The target is chaperone modulatory protein CbpM from Rhodospirillales.

Target sequence: MDRNDMDQHGARWRTEEVLATCRRVSSAQLTVWVERHWLRPRHEGTGFVFSAADMARLELICDLREDLALDDEAMPVVLSLLDTVYGLRRRLRVLAEAIGDLPPEARYLLQDELRKREEKEE

Starting nanobody binder, numbered sequentially: QWQLVESGGGLVQAGGSLRLSCTASGFTISTFAMGWYRQTAGNEREWVAFITSNGVTSYADSVKGRFTISRDNAKNTVYLQMNSLKPEDTAVYYCAAFDRLKYRDEHWGQGTPVTVSS

Predicted starting complex, target first:
């Protein structure tokens, strides 16, 4: 029953509002980025409704294009790598929290095993 | 753990001012877009103000000219300056952070109540 949808139904930007807020994107560019699924706004009625998360993502795409000169072929690779990095960081944090919740005896056994495995990697 | 903690809410007379603060712990807001939302009993949460990581702001029509959102990344804090308050501004105010690096990753505070009396 995981809802990754922290969707708060308050903030909603239509395309014209997005363009007025973010001067670094044209109407044509925004259309292409939605078609490529770099942004995934909701479709409501006759147009798209962008969330706060979509606006944050839009800012990132604009920054990557302008600051790193990423082209259309590189952008999805970079966005996918970012998702992977954060997925791994989350999994490591969850694991660290679980280890911290272990009884001291179990924690010591785990630390000993990790030490052995680190020596093997030399 | 990631936490957003709002403060500065309270009771104020119409025409008065309040400044809300929202401080993050467990993460740095510098790469997050930040927003303020409000909710009255029996209604959906309403967007109030939004600020990008680069400082570009936007506001709901109902608060334009009266409310100002700002951020201080060094203090890991976002603010909402609320002026010319009206009874209609009475709500629980929530701070939210939107991760621009991990798409659709959102963090929400617990809320701070604001009451504007006539």
């Amino acid at each position: 029953m995981d809802r990754n949808d922290m969707d708060q139904h308050g903030a909603r930007w239509r395309t014209e509002e997005v363009l007025a807020t973010c001067r670094r994107v044209s109407s044509a560019q925004l259309t292409v980025w939605v078609e490529r699924h770099w942004l995934r706004p909701r479709h409501e009625g006759t147009g798209f409704v962008f969330s706060a998360a979509d606006m944050a993502r839009l800012e990132l795409i604009c920054d990557l294009r302008e600051d790193l000169a990423l082209d259309d072929e590189a952008m999805p690779v970079v966005l996918s790598l970012l998702d992977t990095v954060y997925g791994l960081r989350r999994r490591l944090r969850v694991l660290a929290e679980a280890i911290g919740d272990l009884p001291p005896e179990a924690r010591y056994l785990l630390q000993d095993e990790l030490r052995k495995r680190e020596e093997k990697e030399e | 753990q990631w936490q957003l903690v709002e403060s500065g809410g309270g009771l104020v007379q119409a025409g008065g001012s309040l400044r809300l603060s929202c401080t993050a712990s467990g993460f740095t807001i510098s790469t997050f877009a930040m927003g303020w939302y409000r909710q009255t009993a029996g209604n959906e949460r309403e967007w109030v103000a939004f600020i990008t990581s680069n400082g570009v702001t936007s506001y709901a029509d109902s608060v334009k000219g009266r409310f100002t959102i700002s951020r201080d990344n060094a203090k890991n804090t976002v603010y909402l300056q609320m002026n010319s308050l009206k009874p209609e501004d009475t709500a629980v105010y929530y701070c939210a952070a939107f991760d621009r690096l991990k798409y659709r990753d959102e963090h929400w505070g617990q809320g701070t109540p604001v009451t504007v009396s006539s």

All structures and binding outcomes here are computed predictions, and none has been measured.

## Tyr103 and Glu106

Is a binder with alanine in place of Tyr103 and phenylalanine in place of Glu106 worse than the starting baseline? Tyr103 lies against target Leu39 and Arg57 and hydrogen-bonds to Asp54 and the Arg40 backbone; Glu106 grazes target Met6 and Ala53.

Prediction: Yes, far worse. No reliable bound arrangement emerges, plausibly because the tyrosine is gone.

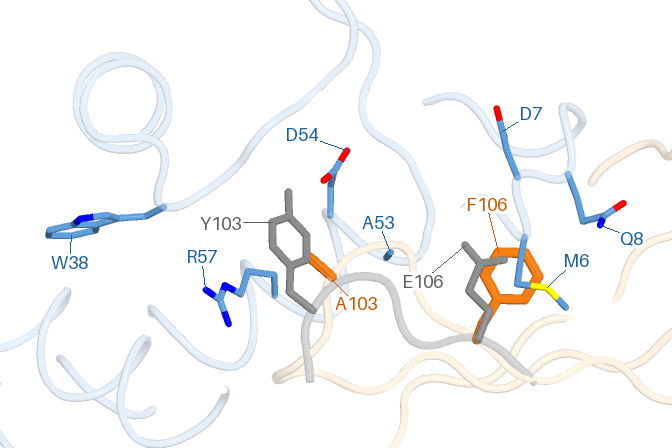
Ala103 and Phe106 (orange; old side chains gray) overlaid on the earlier pose, with target Met6 and Asp54 (blue). Throughout, dashed lines are the polar contacts of just the one model drawn; the text counts only contacts that most of the models share.

## Tyr103 and Glu106 again

Do proline in place of Tyr103 and aspartate in place of Glu106 strengthen, weaken or preserve binding? The same contacts are involved.

Prediction: They weaken it greatly. Placement is again uncertain, and proline probably cannot replace tyrosine's hydrogen bonds.

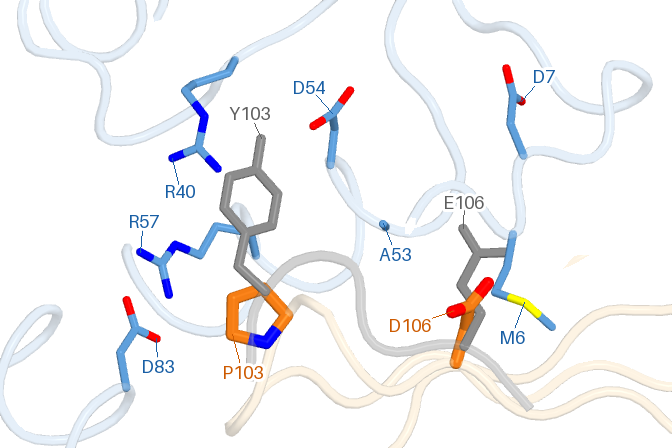
Pro103 and Asp106 overlaid on the earlier pose, with target Met6, Arg40 and Asp54.

## Leu101 and Arg104

How do phenylalanine in place of Leu101 and glycine in place of Arg104 change affinity? Leu101 touches target Leu60 and Tyr86; Arg104 hydrogen-bonds to target Arg40's backbone, near its positive charge.

Prediction: They probably raise it, and both enter the baseline. Phe101 meets target Leu60 and Leu82, while Gly104 brushes target Ala53. Better hydrophobic packing or reduced repulsion could explain this.

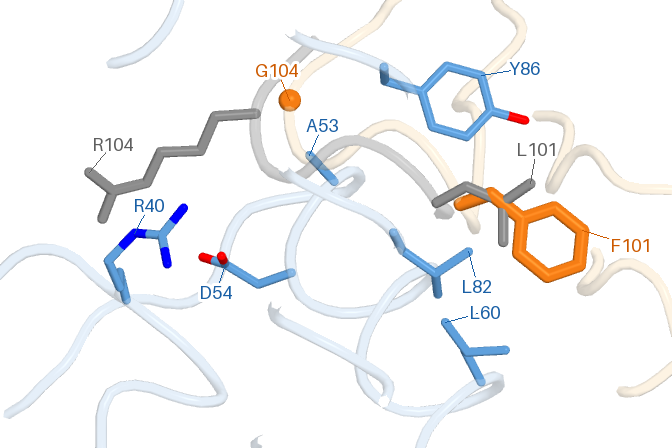
Phe101 and Gly104 substitutions with target Arg40, Leu60 and Leu82.

## Lys102

Does aspartate in place of Lys102 undermine the baseline? The lysine rests on target Tyr86, near Arg93.

Prediction: No, it builds on it and is kept. Asp102 still touches target Tyr86 and forms a salt bridge with Arg90, suggesting that this positive patch prefers an acid.

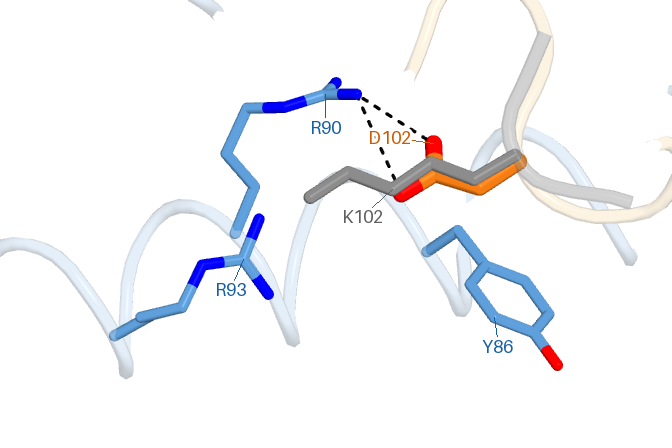
Asp102 substitution with target Tyr86, Arg90 and Arg93.

## Asn54 and Arg100

Is arginine in place of Asn54, with alanine in place of Arg100, an improvement? Both original residues engage target Glu59 and Asp63, Asn54 through hydrogen bonds and Arg100 through salt bridges.

Prediction: No, a regression. Arg54 pairs with target Asp63 and Asp67 but approaches Arg24. Ala100 keeps its packing without the salt bridges, a likely cost.

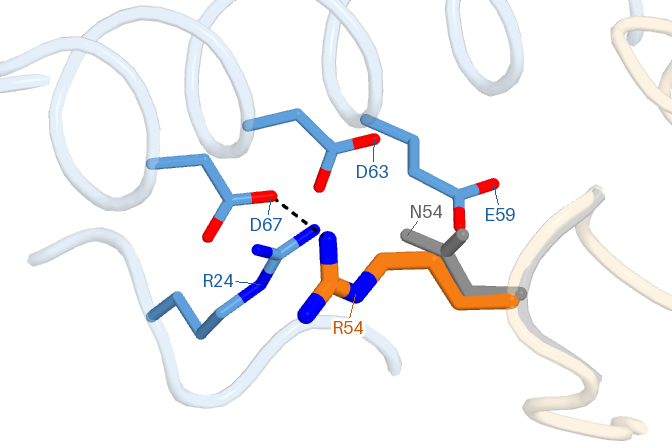
Arg54 substitution with target Arg24, Asp63 and Asp67.

## Phe101 and Asp105

Do tyrosine in place of Phe101 and asparagine in place of Asp105 improve binding? Phe101 sits against target Leu60, Leu82 and Tyr86; Asp105 skims target Asp2, Arg90 and Arg93.

Prediction: Yes, and both carry forward. Tyr101 keeps the same partners and Asn105 finds no consistent one, so the contacts leave the gain unexplained.

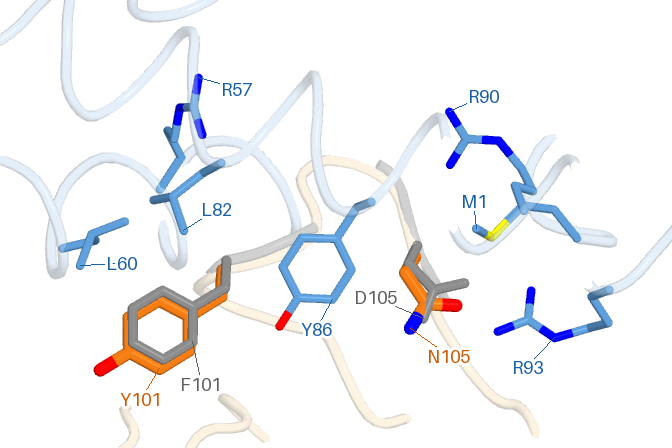
Tyr101 and Asn105 substitutions with target Leu60, Tyr86 and Arg90.

## Tyr103

Is the variant with aspartate in place of Tyr103 worse at binding? The tyrosine touches target Leu39, Ala53 and Arg57 and hydrogen-bonds to Arg40 and Asp54.

Prediction: Yes, much worse. Asp103 only grazes target Ala53. It seems too short for this site, and its charge may suit target Asp54 poorly.

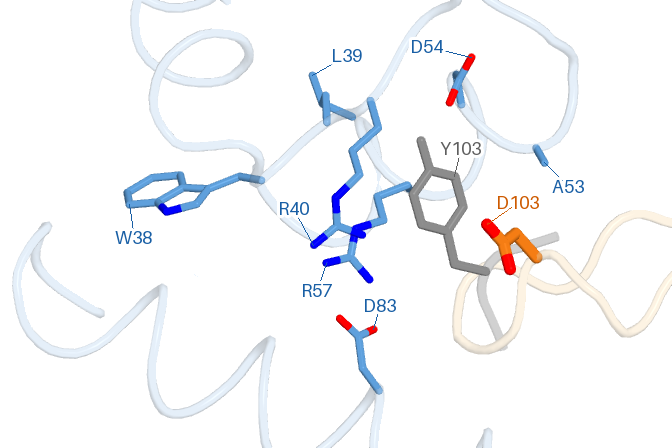
Asp103 substitution with target Arg40, Ala53 and Asp54.

## Asn54 and Asp102

Do lysine in place of Asn54 and methionine in place of Asp102 strengthen, weaken or preserve binding? Asn54 hydrogen-bonds to target Glu59 and Asp63; Asp102 pairs with target Arg90.

Prediction: They weaken it sharply. Lys54 bridges to target Asp63 but nears Arg24, and Met102 touches target Tyr86, Gly87 and Arg90 without a salt bridge. Either charge change could hurt.

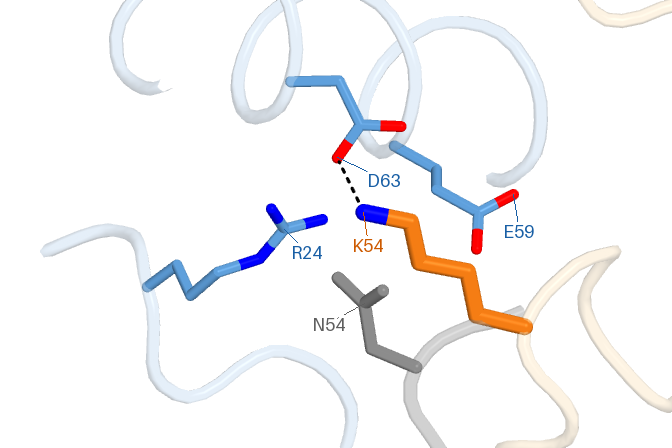
Lys54 substitution with target Arg24, Glu59 and Asp63.

## Phe50

How does methionine in place of Phe50 change affinity? The ring nestles against target Trp13, Ala52 and Met55.

Prediction: It probably lowers it. Met50 reaches target Trp13 and Met55 but loses Ala52, suggesting that a flexible chain fills this hydrophobic patch less well.

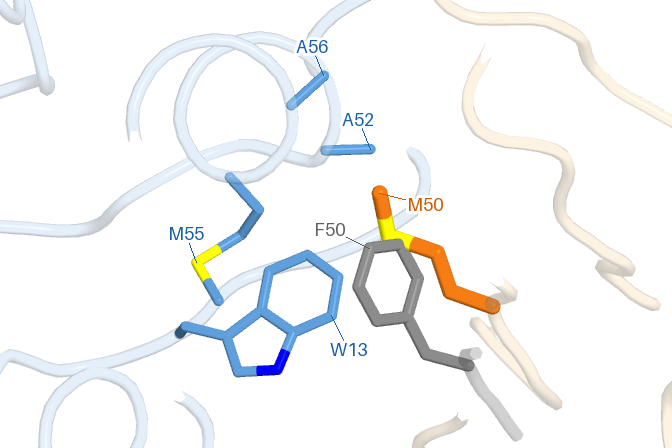
Met50 substitution with target Trp13, Ala52 and Met55.

## Asn54 and Glu106

Do phenylalanine in place of Asn54 and arginine in place of Glu106 undermine the baseline? Asn54 bonds to target Glu59 and Asp63; Glu106 now touches target Arg3, near Asp7.

Prediction: Yes, severely. Phe54 spreads onto target Cys22, Arg24 and Cys62, and Arg106 pairs with target Asp5. The binder shifts, parting its Phe50 from target Met55 and its Phe98 from target Ala52. This, with the lost hydrogen bonds, may outweigh the new contacts.

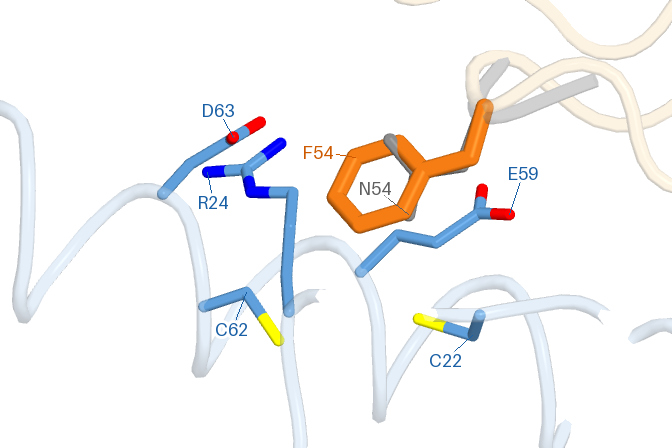
Phe54 substitution with target Cys22, Arg24 and Glu59, the old binder overlaid on the new pose.

## Asn54

Is arginine in place of Asn54 an improvement on its own? The asparagine's partners remain target Glu59 and Asp63.

Prediction: No, binding is about the same, and Asn54 stays. Salt bridges to target Asp63 and Asp67 may be offset by lost hydrogen bonds and repulsion from target Arg24. This points to Ala100 as the likelier cost in the earlier pairing, though the baseline differs.

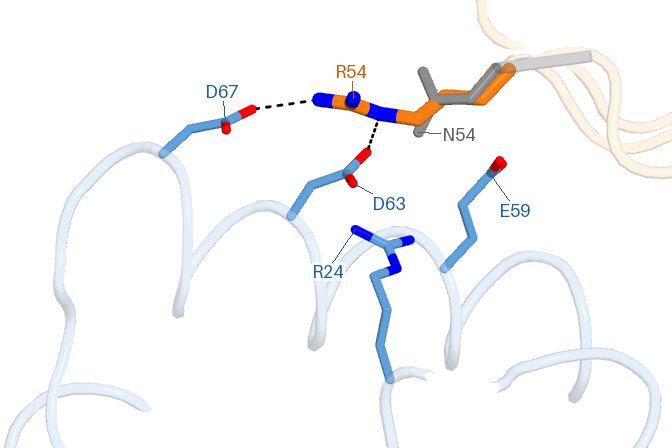
Arg54 substitution with target Arg24, Glu59, Asp63 and Asp67.

## Phe50 and Tyr103

Do tyrosine in place of Phe50 and phenylalanine in place of Tyr103 improve binding? Phe50 contacts target Trp13, Ala52 and Met55; Tyr103 hydrogen-bonds to target Arg40 and Asp54.

Prediction: No, they make it far worse. Phe103 loses those bonds, while Tyr50 gives up target Trp13 and Ala52 and bonds to the Ala56 backbone. The removed hydroxyl, the added one or both may be responsible.

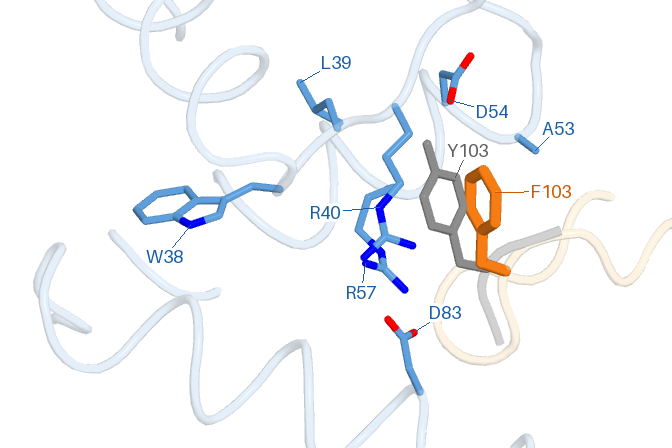
Phe103 substitution with target Arg40, Asp54 and Arg57.

## Asp99

Is the variant with leucine in place of Asp99 worse at binding? The aspartate scarcely reaches target Ala56.

Prediction: Yes, far worse. Leu99 makes the same faint contact, so the interface offers no explanation. Asp99 might help shape the binder's CDR3 loop.

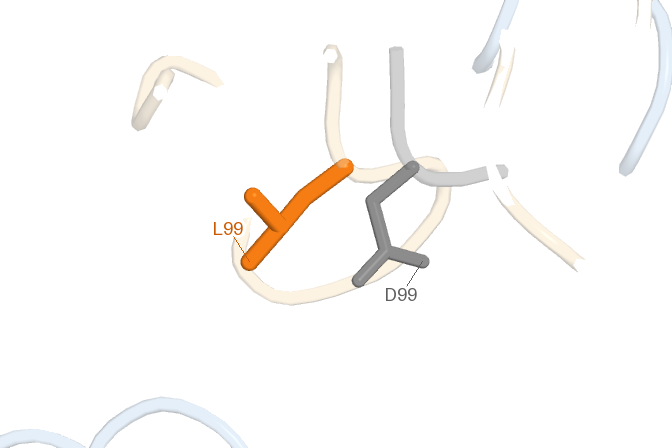
Leu99 substitution, with no target residue close enough to draw.

## Ser53 and Gly104

Do valine in place of Ser53 and glutamine in place of Gly104 strengthen, weaken or preserve binding? Ser53 bonds to target Glu59 through backbone and side chain; Gly104 brushes target Arg3 and Ala53.

Prediction: They strengthen it, and both join the baseline. Val53 retains the backbone bond, and Gln104 lies against target Arg90 and hydrogen-bonds to it. That contact may help, but neither substitution is tested alone.

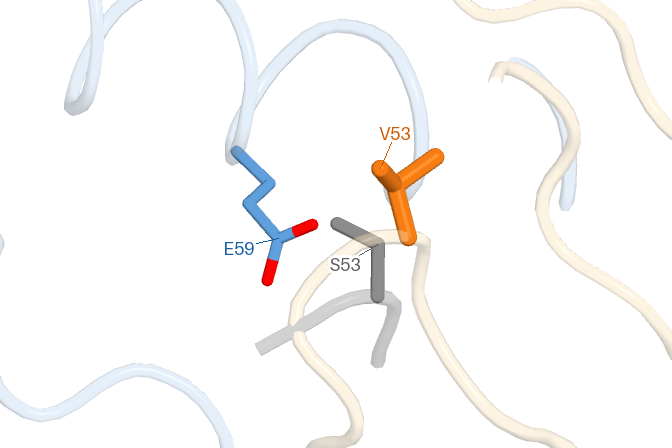
Val53 substitution with target Glu59.

## Tyr101 and Asp102

How do tryptophan in place of Tyr101 and methionine in place of Asp102 change affinity? Tyr101 contacts target Arg57, Leu60, Leu82 and Tyr86; Asp102 pairs with target Arg90.

Prediction: They probably lower it. Trp101 keeps only the leucines, and Met102 touches target Val85 and Tyr86. The missing salt bridge may contribute, as may the bulkier ring.

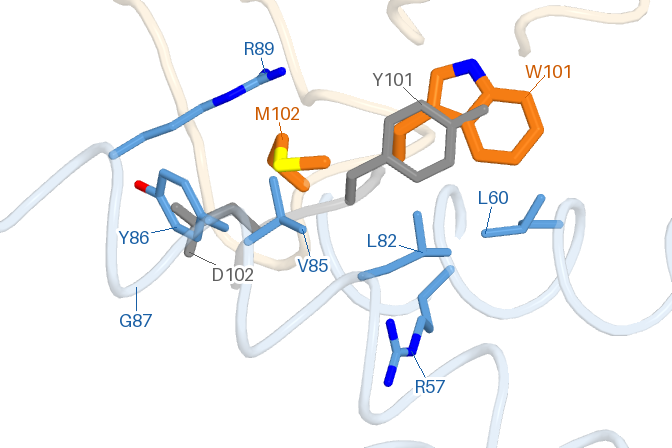
Trp101 and Met102 substitutions with target Leu60, Leu82, Val85 and Tyr86.

## Thr52 and Glu106

Do valine in place of Thr52 and aspartate in place of Glu106 undermine the baseline? Thr52 hydrogen-bonds to target Glu59; Glu106 grazes target Met6.

Prediction: Yes, greatly. Val52 touches target Glu59 but has no hydroxyl to bond with, and Asp106 approaches the like-charged target Asp7. Either could account for the drop.

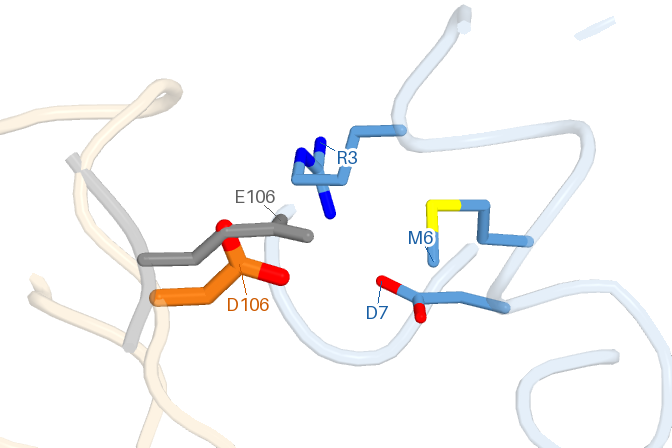
Asp106 substitution with target Arg3, Met6 and Asp7.

## Ala33

Does tryptophan in place of Ala33 represent an improvement? The alanine sits against target Ala56.

Prediction: No, a large regression. The binder cannot be placed reliably, probably because the large ring lacks room.

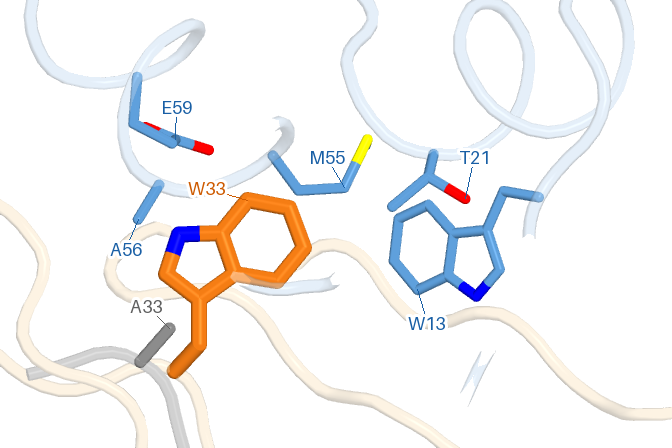
Trp33 substitution with target Met55, Ala56 and Glu59.

## What the predictions favor

The best design carries Val53, Tyr101, Asp102, Gln104 and Asn105, and is predicted to bind far better than the start.

Final sequence: QWQLVESGGGLVQAGGSLRLSCTASGFTISTFAMGWYRQTAGNEREWVAFITVNGVTSYADSVKGRFTISRDNAKNTVYLQMNSLKPEDTAVYYCAAFDRYDYQNEHWGQGTPVTVSS

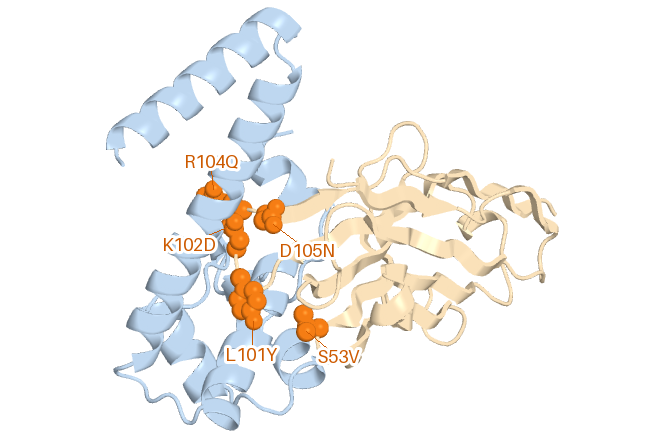
The final complex, with target pale blue, binder pale orange and side chains changed from the start as orange spheres.

In the binder's CDR3, the predictions favor tyrosine at 103, whose ring and hydroxyl suit the site around target Arg40 and Asp54. They also favor an acid at 102 facing target Arg90, and probably arginine at 100 facing target Glu59 and Asp63. Tyrosine at 101, against target Leu60, Leu82 and Tyr86, and neutral polar residues at 104 and 105 have support only from paired substitutions.

Elsewhere on the binder, phenylalanine at 50 suits the hydrophobic patch at target Trp13 and Met55. Thr52 and Asn54 supply hydrogen bonds to target Glu59, although arginine is tolerated at 54.

The predictions argue against great bulk at binder position 33, leucine at 99, lysine at 102 and loss of the tyrosine at 103.